The binder covers a largely helical, hydrophobic surface on its target, a linalool dehydratase/isomerase domain-containing protein. It is a 65-residue minibinder that lays two helices, joined by a loop, across this surface. All structures here are predicted, and each effect on binding is a computed judgment of the modelled interface rather than a measurement.

Target sequence: MVGPDGRESPSTVGTYLIWQQPHFIFFSELLYRNSAYPDEVLERYRDLVFETAEFMASYAWYDESAGRYVLGPVLIPAQESLRLETTINPTFELAYWYWGLKTAREWKIRSGLKPDPHWDEVIDKLSELPVSDGLYLCSEDTHDSYENPRYLSDHPIVSGISGMLPATKMVDDKILTATLDTIMAKWNWQTTWGWDFPMLAMSAASVGRSSRAIDFLMMDAPKNRYLPNGHNYQDARLALYLPGNGGLLTAVALMCVENQFPADGTWNVRFENLNKYPE

Starting binder sequence: MKKKRLERYKEFSKLTEDEQKRLFKDLVDFLTNGKPISPKGLLTFGQIYFFFTLFFSDFFSSFFS

Modelled complex:
């Protein structure tokens, strides 16, 4: 059961964990797209969507010298190995902010309202996703994203900019492909969590790398473990990790919808009853 | 200023508290009621389930870490 405020954790991490803020827009958009009565969904959630977008736009600050809007500091990215006091422009949060503000803009239009000029300025001038040597960095300030063991740990959340998040024009598929290959080769899989593997799989599928998506789903890593009853197992204290199971469900569904299972690979997948459920 | 951003976040959270609670109640309803069986409908269910459980797992994991 969801608690009254949805934020019951007393930890300092919970207080600064802002990366989840666009979730209110994400959930509202999914409910809108899935409803037989989208106008009722629009009326029900638009105030939350608008307030969330205004917070997100206000959180980004304008750097006059660079002519762009910047995220952080202070920000706890989804990749918590990054340092909250010094993290600037974490790649995942940039993509999520862009998507969130663009979506909230669409909710204005759907409501018969004019787009917000503040949101539009942030959208137009948001920093580009940081790239070095053809790879998406974990954040703009972490030039050593793929050399420093500290940053090769925790969630490889940079992969989530496509697949986990809906596609946006910010993401270059060639750079993401190279980034996923580098993560596969270098990441410390002892530090990852059960939901990371389906996130990586969705990312690989989103760039047409269906065999690599299977590699990520099937990766031999400690927390990519499923018990005979189907539960994603982390350890004895967390024998059922719901985000891992949720991620797996989502990745498989996405790959079915996008036809991203290898057609002639060794992965034993059968598409039964697809003709019963027209798209 | 990081102190101002934290206070703005708390103000936003307080302002939207009722709307957030309503959304989460509706998400629980969505996840517990019957769903159309199709690849697209399953994707929507999966996306909501995934992000919902991430939202609460991160808060509770931080508490026990």
């Amino acid at each position: 059961m969801v608690g009254p405020d949805g934020r019951e954790s007393p930890s300092t991490v919970g207080t600064y964990l802002i990366w989840q803020q666009p979730h209110f827009i994400f959930f509202s958009e999914l409910l809108y797209r899935n409803s037989a009565y989208p106008d009722e969904v629009l009326e029900r959630y638009r105030d939350l969507v608008f307030e969330t977008a205004e917070f997100m736009a206000s959180y980004a600050w304008y750097d006059e010298s660079a002519g762009r809007y910047v995220l952080g500091p202070v920000l706890i990215p989804a990749q918590e190995s990054l340092r909250l006091e010094t993290t600037i422009n974490p790649t995942f949060e940039l993509a999520y902010w862009y998507w969130g503000l663009k979506t909230a803009r669409e909710w204005k239009i759907r409501s018969g309202l004019k787009p917000d000029p503040h949101w539009d300025e942030v959208i137009d001038k948001l920093s580009e996703l940081p790239v070095s040597d053809g790879l998406y960095l974990c954040s703009e300030d972490t030039h050593d994203s793929y050399e420093n063991p500290r940053y090769l740990s925790d969630h490889p959340i940079v992969s989530g900019i496509s697949g986990m998040l809906p596609a946006t024009k910010m993401v270059d598929d060639k750079i993401l492909t190279a980034t996923l290959d580098t993560i596969m080769a270098k990441w410390n899989w002892q530090t990852t969590w059960g939901w990371d593997f389906p996130m990586l799989a969705m990312s690989a599928a989103s760039v047409g790398r269906s065999s690599r998506a299977i590699d990520f789903l099937m990766m031999d890593a400690p927390k990519n473990r499923y018990l005979p009853n189907g539960h994603n197992y982390q350890d004895a204290r967390l024998a059922l990790y719901l985000p891992g199971n949720g991620g797996l469900l989502t990745a498989v569904a996405l790959m079915c919808v996008e036809n991203q299972f290898p057609a002639d690979g060794t992965w034993n997948v059968r598409f039964e009853n697809l003709n019963k459920y027209p798209e | 200023m990081k102190k101002k951003r934290l206070e703005r976040y708390k103000e936003f959270s307080k302002l939207t508290e009722d709307e957030q609670k309503r959304l989460f109640k509706d998400l629980v309803d969505f996840l517990t009621n019957g769903k159309p069986i199709s690849p697209k409908g399953l994707l929507t269910f999966g996306q909501i389930y995934f992000f919902f459980t991430l939202f609460f797992s991160d808060f509770f994991s931080s508490f026990f870490s």

The binder's first helix runs across target F55, L48, F24, F27 and L31, while its second lies against target H23, F26, W195 and the stretch from L242 to L254. Each candidate carries mutations in the binder and is compared with the working design, the best so far, which is initially the starting sequence.

The first candidate, D26E/L42I, ranks far worse. In the working design, binder D26 forms a salt bridge with target R44 and a hydrogen bond with Y45, while binder L42 rests on target L249 and A253. Glutamate lengthens the acidic side chain and isoleucine moves a branch toward the backbone, so either could spoil a close fit. The complex cannot be modelled reliably, and neither mutation can be singled out.

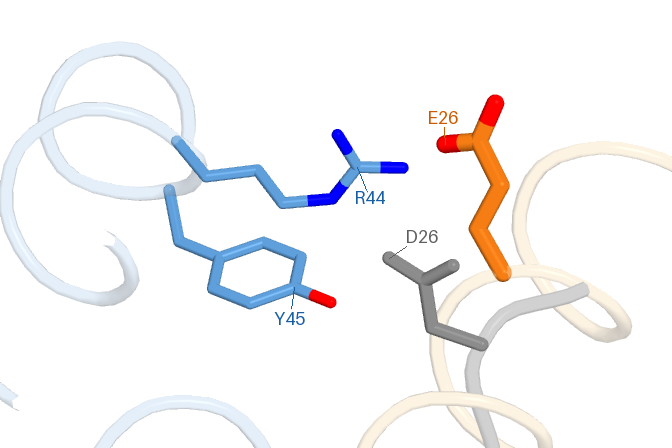
D26E beside target R44 and Y45, with the variant laid onto the earlier pose, the old side chain gray, the new one orange and target residues blue. The close-ups each come from a single predicted structure, whose polar contacts are dashed; the text counts only contacts that most of the models share.

F30S comes out behind in the prediction. Binder F30, late in the first helix, lies against target L31 and N34, whereas serine keeps no consistent contact. The small polar side chain probably leaves uncovered the surface that the ring shields.

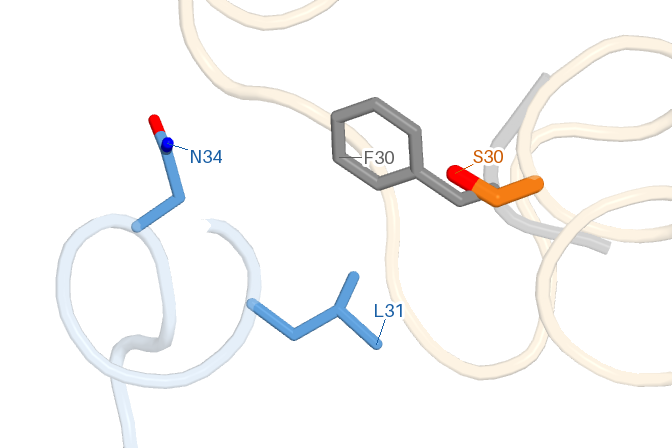
F30S with target L31 and N34.

L27S is inferior by the score. Binder L27, a helical turn before F30, nestles against target F27 and L31, and serine only grazes them. Binder I48 gains contact with target F27, but this apparently does not replace the leucine's hydrophobic packing.

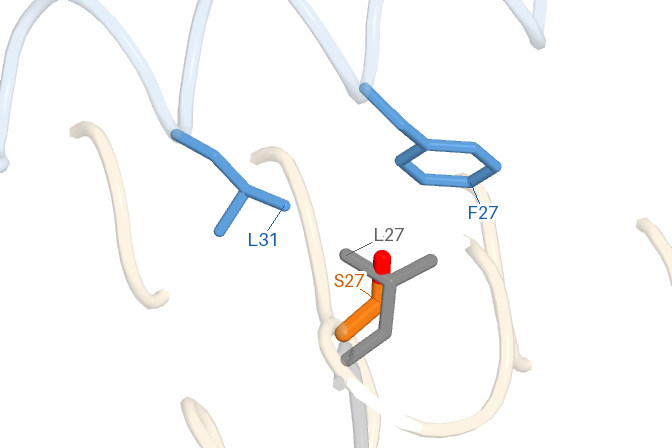
L27S with target F27 and L31.

S62Y ranks about the same. Binder S62, near the end of the second helix, has no lasting hold on the target. Tyrosine reaches target V13, L17 and I76 and hydrogen-bonds to E80. Elsewhere, binder Y9 gains a hydrogen bond to the backbone of target G14, and binder F30 loses target N34. The added contacts bring no net predicted benefit, and serine stays.

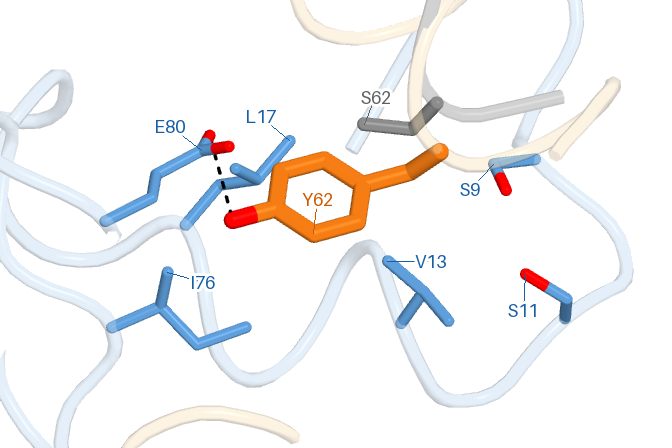
S62Y with target V13, L17, I76 and E80.

With R8L/Q47E, the candidate falls far behind in the prediction. Binder R8 originally touches target S58, while binder Q47 lies against target F26 and L30 and makes a backbone hydrogen bond to T250. No dependable model of the new complex emerges. Placing a charge among nonpolar side chains at position 47 is a plausible cost, but the loss of the arginine may also contribute.

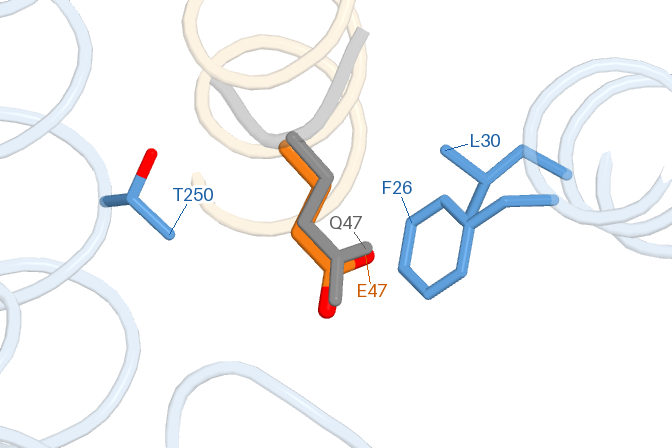
Q47E with target F26, L30 and T250.

F55L leaves the ranking essentially unchanged. Leucine meets target Q20 and H23 just as binder F55 does, suggesting that this second-helix position does not require an aromatic ring. The working design keeps phenylalanine.

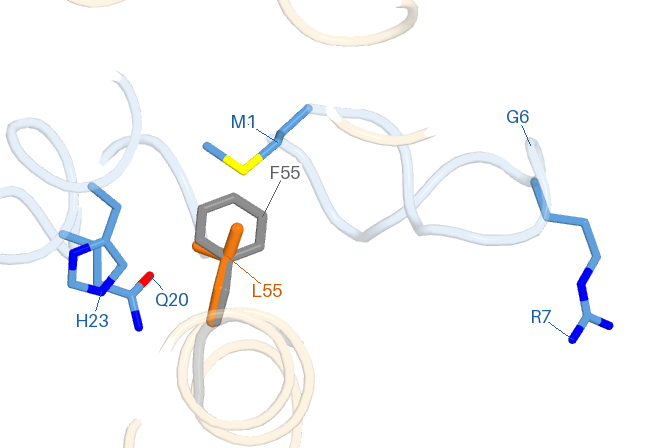
F55L with target Q20 and H23.

L27E ranks far worse. The leucine's packing against target F27 and L31 gives way to a complex whose arrangement cannot be predicted with confidence. Together with L27S, this suggests that the site needs a nonpolar side chain, and that burying a carboxylate costs more than shrinking to serine.

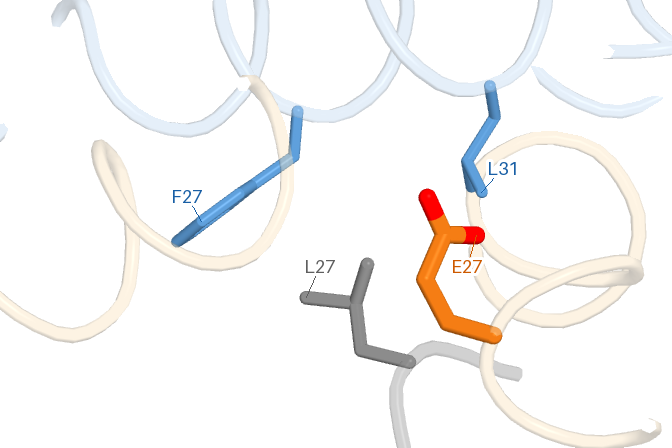
L27E beside target F27 and L31, with the variant laid onto the earlier pose.

K2N/F59Y comes out ahead in the prediction. At the start of the first helix, binder K2 rests on target V74, which asparagine only brushes. In the second helix, binder F59 skims target Q20, whereas tyrosine settles against target G14; binder F55 also picks up target F24. The hydroxyl may suit the exposed backbone around a glycine, but the two mutations cannot be credited separately. Both enter the working design.

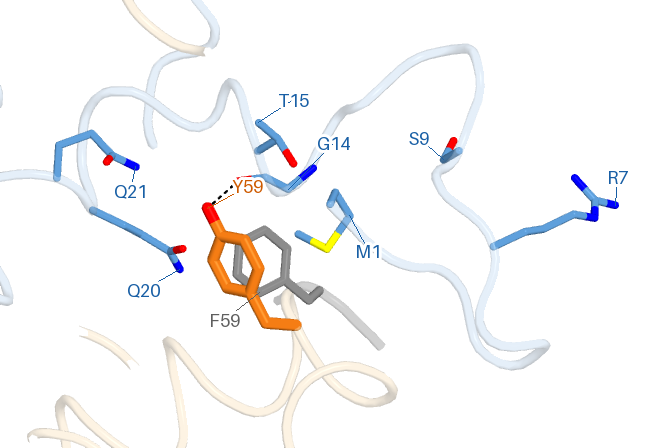
F59Y with target G14, T15, Q20 and Q21.

I37D is superior by the score. Binder I37 sits in the connecting loop without a stable target contact, and aspartate makes only a glancing one with target L274. Binder T44 gains target L30, while binder L6 and F55 lose target Y16 and F24, respectively. These shifts do not clearly explain the result, although aspartate may suit an exposed loop better than isoleucine. The working design now carries K2N/I37D/F59Y.

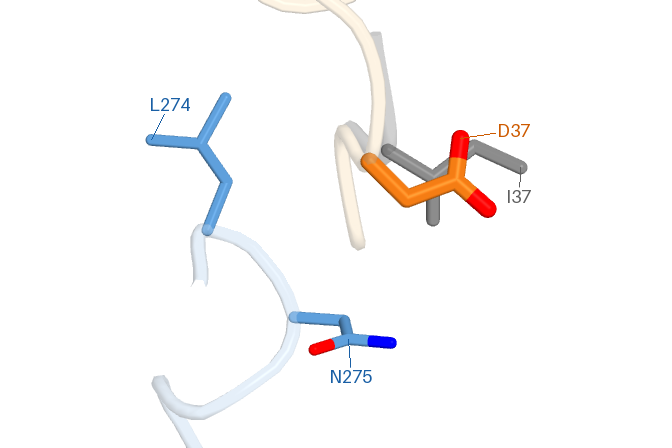
I37D with target L274 and N275.

For R8K/D58Y, the prediction is about level. Binder R8 hydrogen-bonds to target S58 in the working design, and lysine keeps the contact without that bond. Binder D58 touches target L17 and hydrogen-bonds to Q20; tyrosine retains L17, adds W19 and bonds to H155 instead. Binder D37 also reaches target N275. Gains and losses may cancel, and neither mutation is kept.

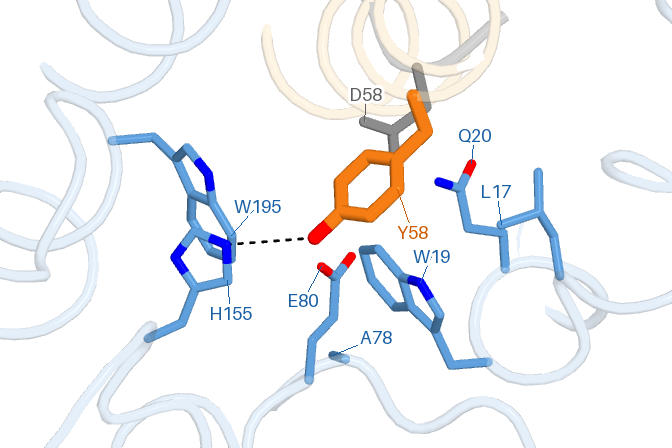
D58Y with target L17, W19, Q20 and H155.

S13F/P39K scores much like the working design. Binder S13 has no regular partner, whereas phenylalanine finds target M1. Binder P39, early in the second helix, lightly touches target A253, C256 and V257, and lysine leans on C256. Binder L15 loses target E51. The new contacts seem too peripheral to matter, and the pair is set aside.

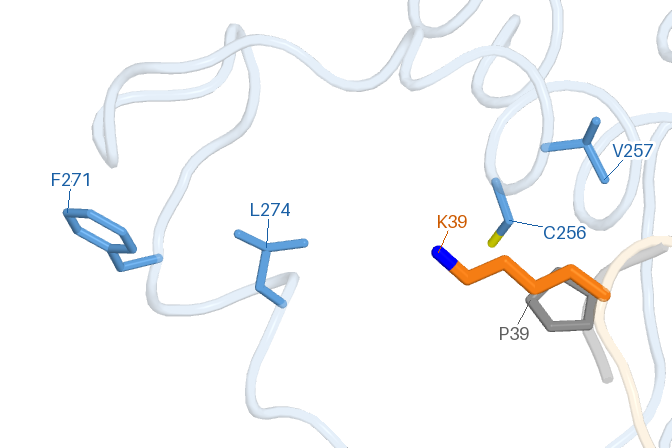
P39K with target C256, V257, F271 and L274.

P39K alone also ranks about the same. Here lysine replaces the proline's faint contacts by lying along target V257 and F271, and binder R5 gains target W61. The lysine's partners differ between the two candidates, which suggests that it has no fixed site. Proline remains.

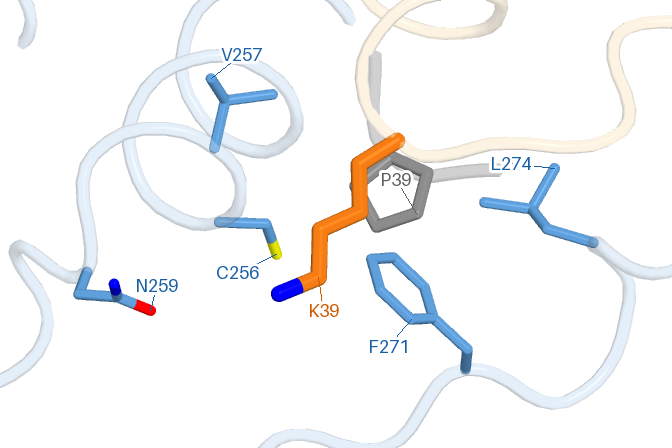
P39K with target C256, V257 and F271.

T53S/D58Y comes out neither ahead nor behind. Serine preserves the contacts of binder T53 with target L242 and P243, so the threonine methyl appears dispensable in this pairing. Tyrosine again keeps target L17 and gives up the bond to Q20, this time bonding to E80, while binder M1 gains target V74. The working design is unchanged.

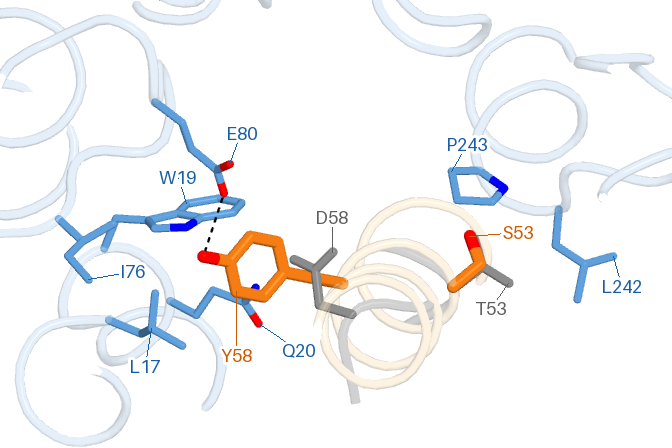
T53S/D58Y with target L17, Q20, E80, L242 and P243.

Q20I ranks worse. Both binder Q20 and the isoleucine lie against target F24, while binder R5 gains target W61 and binder L15 loses target E51. The contacts offer no clear cause; a side chain branched near the backbone may fit this part of the first helix less well. Glutamine is retained.

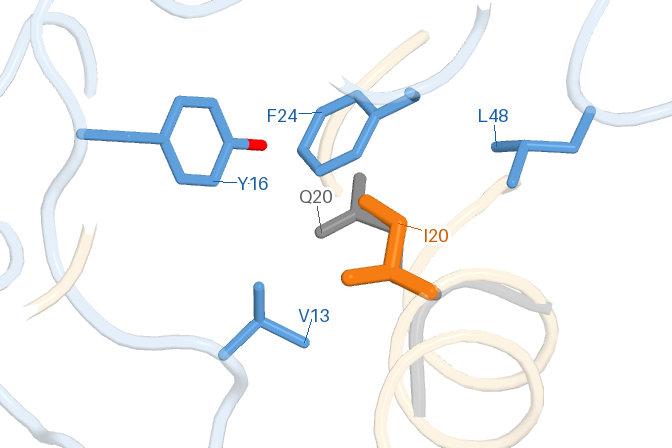
Q20I with target F24 and nearby V13, Y16 and L48.

The best design overall carries K2N/I37D/F59Y. It ranks far better than the starting binder, and its interface is predicted with confidence.

Final binder sequence: MNKKRLERYKEFSKLTEDEQKRLFKDLVDFLTNGKPDSPKGLLTFGQIYFFFTLFFSDYFSSFFS

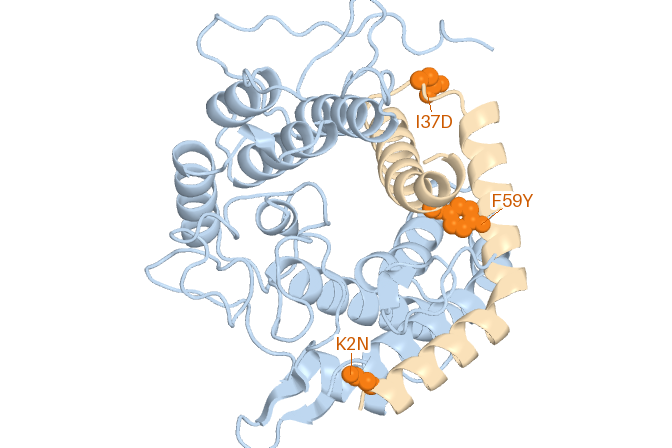
The whole final complex, with the target pale blue, the binder pale orange and side chains that differ from the start as orange spheres.

On this target, the predictions favor a nonpolar face on both binder helices. The clearest evidence concerns binder L27 and F30, which need substantial hydrophobic side chains to cover target F27 and L31. Binder F12 and L23 extend that face across target F24, L48 and F55, and binder F50, F51 and L54 cover the region around target F26, M164, W195 and P243, though these roles rest on modelled contacts alone. Binder D26 supplies an acidic partner for target R44 and Y45. It is prudent to keep it, along with binder L42, Q47 and a basic residue at position 8, since D26E/L42I and R8L/Q47E both rank far worse.

At the margins, the predictions favor aspartate at binder position 37 and the combination of N2 and Y59. They tolerate leucine at 55 and the substitutions tried at 13, 39, 53, 58 and 62, where extra contacts earn no clear advantage. They disfavor serine at 27 or 30, isoleucine at 20 and, especially, a negative charge at 27 against the target's hydrophobic patch.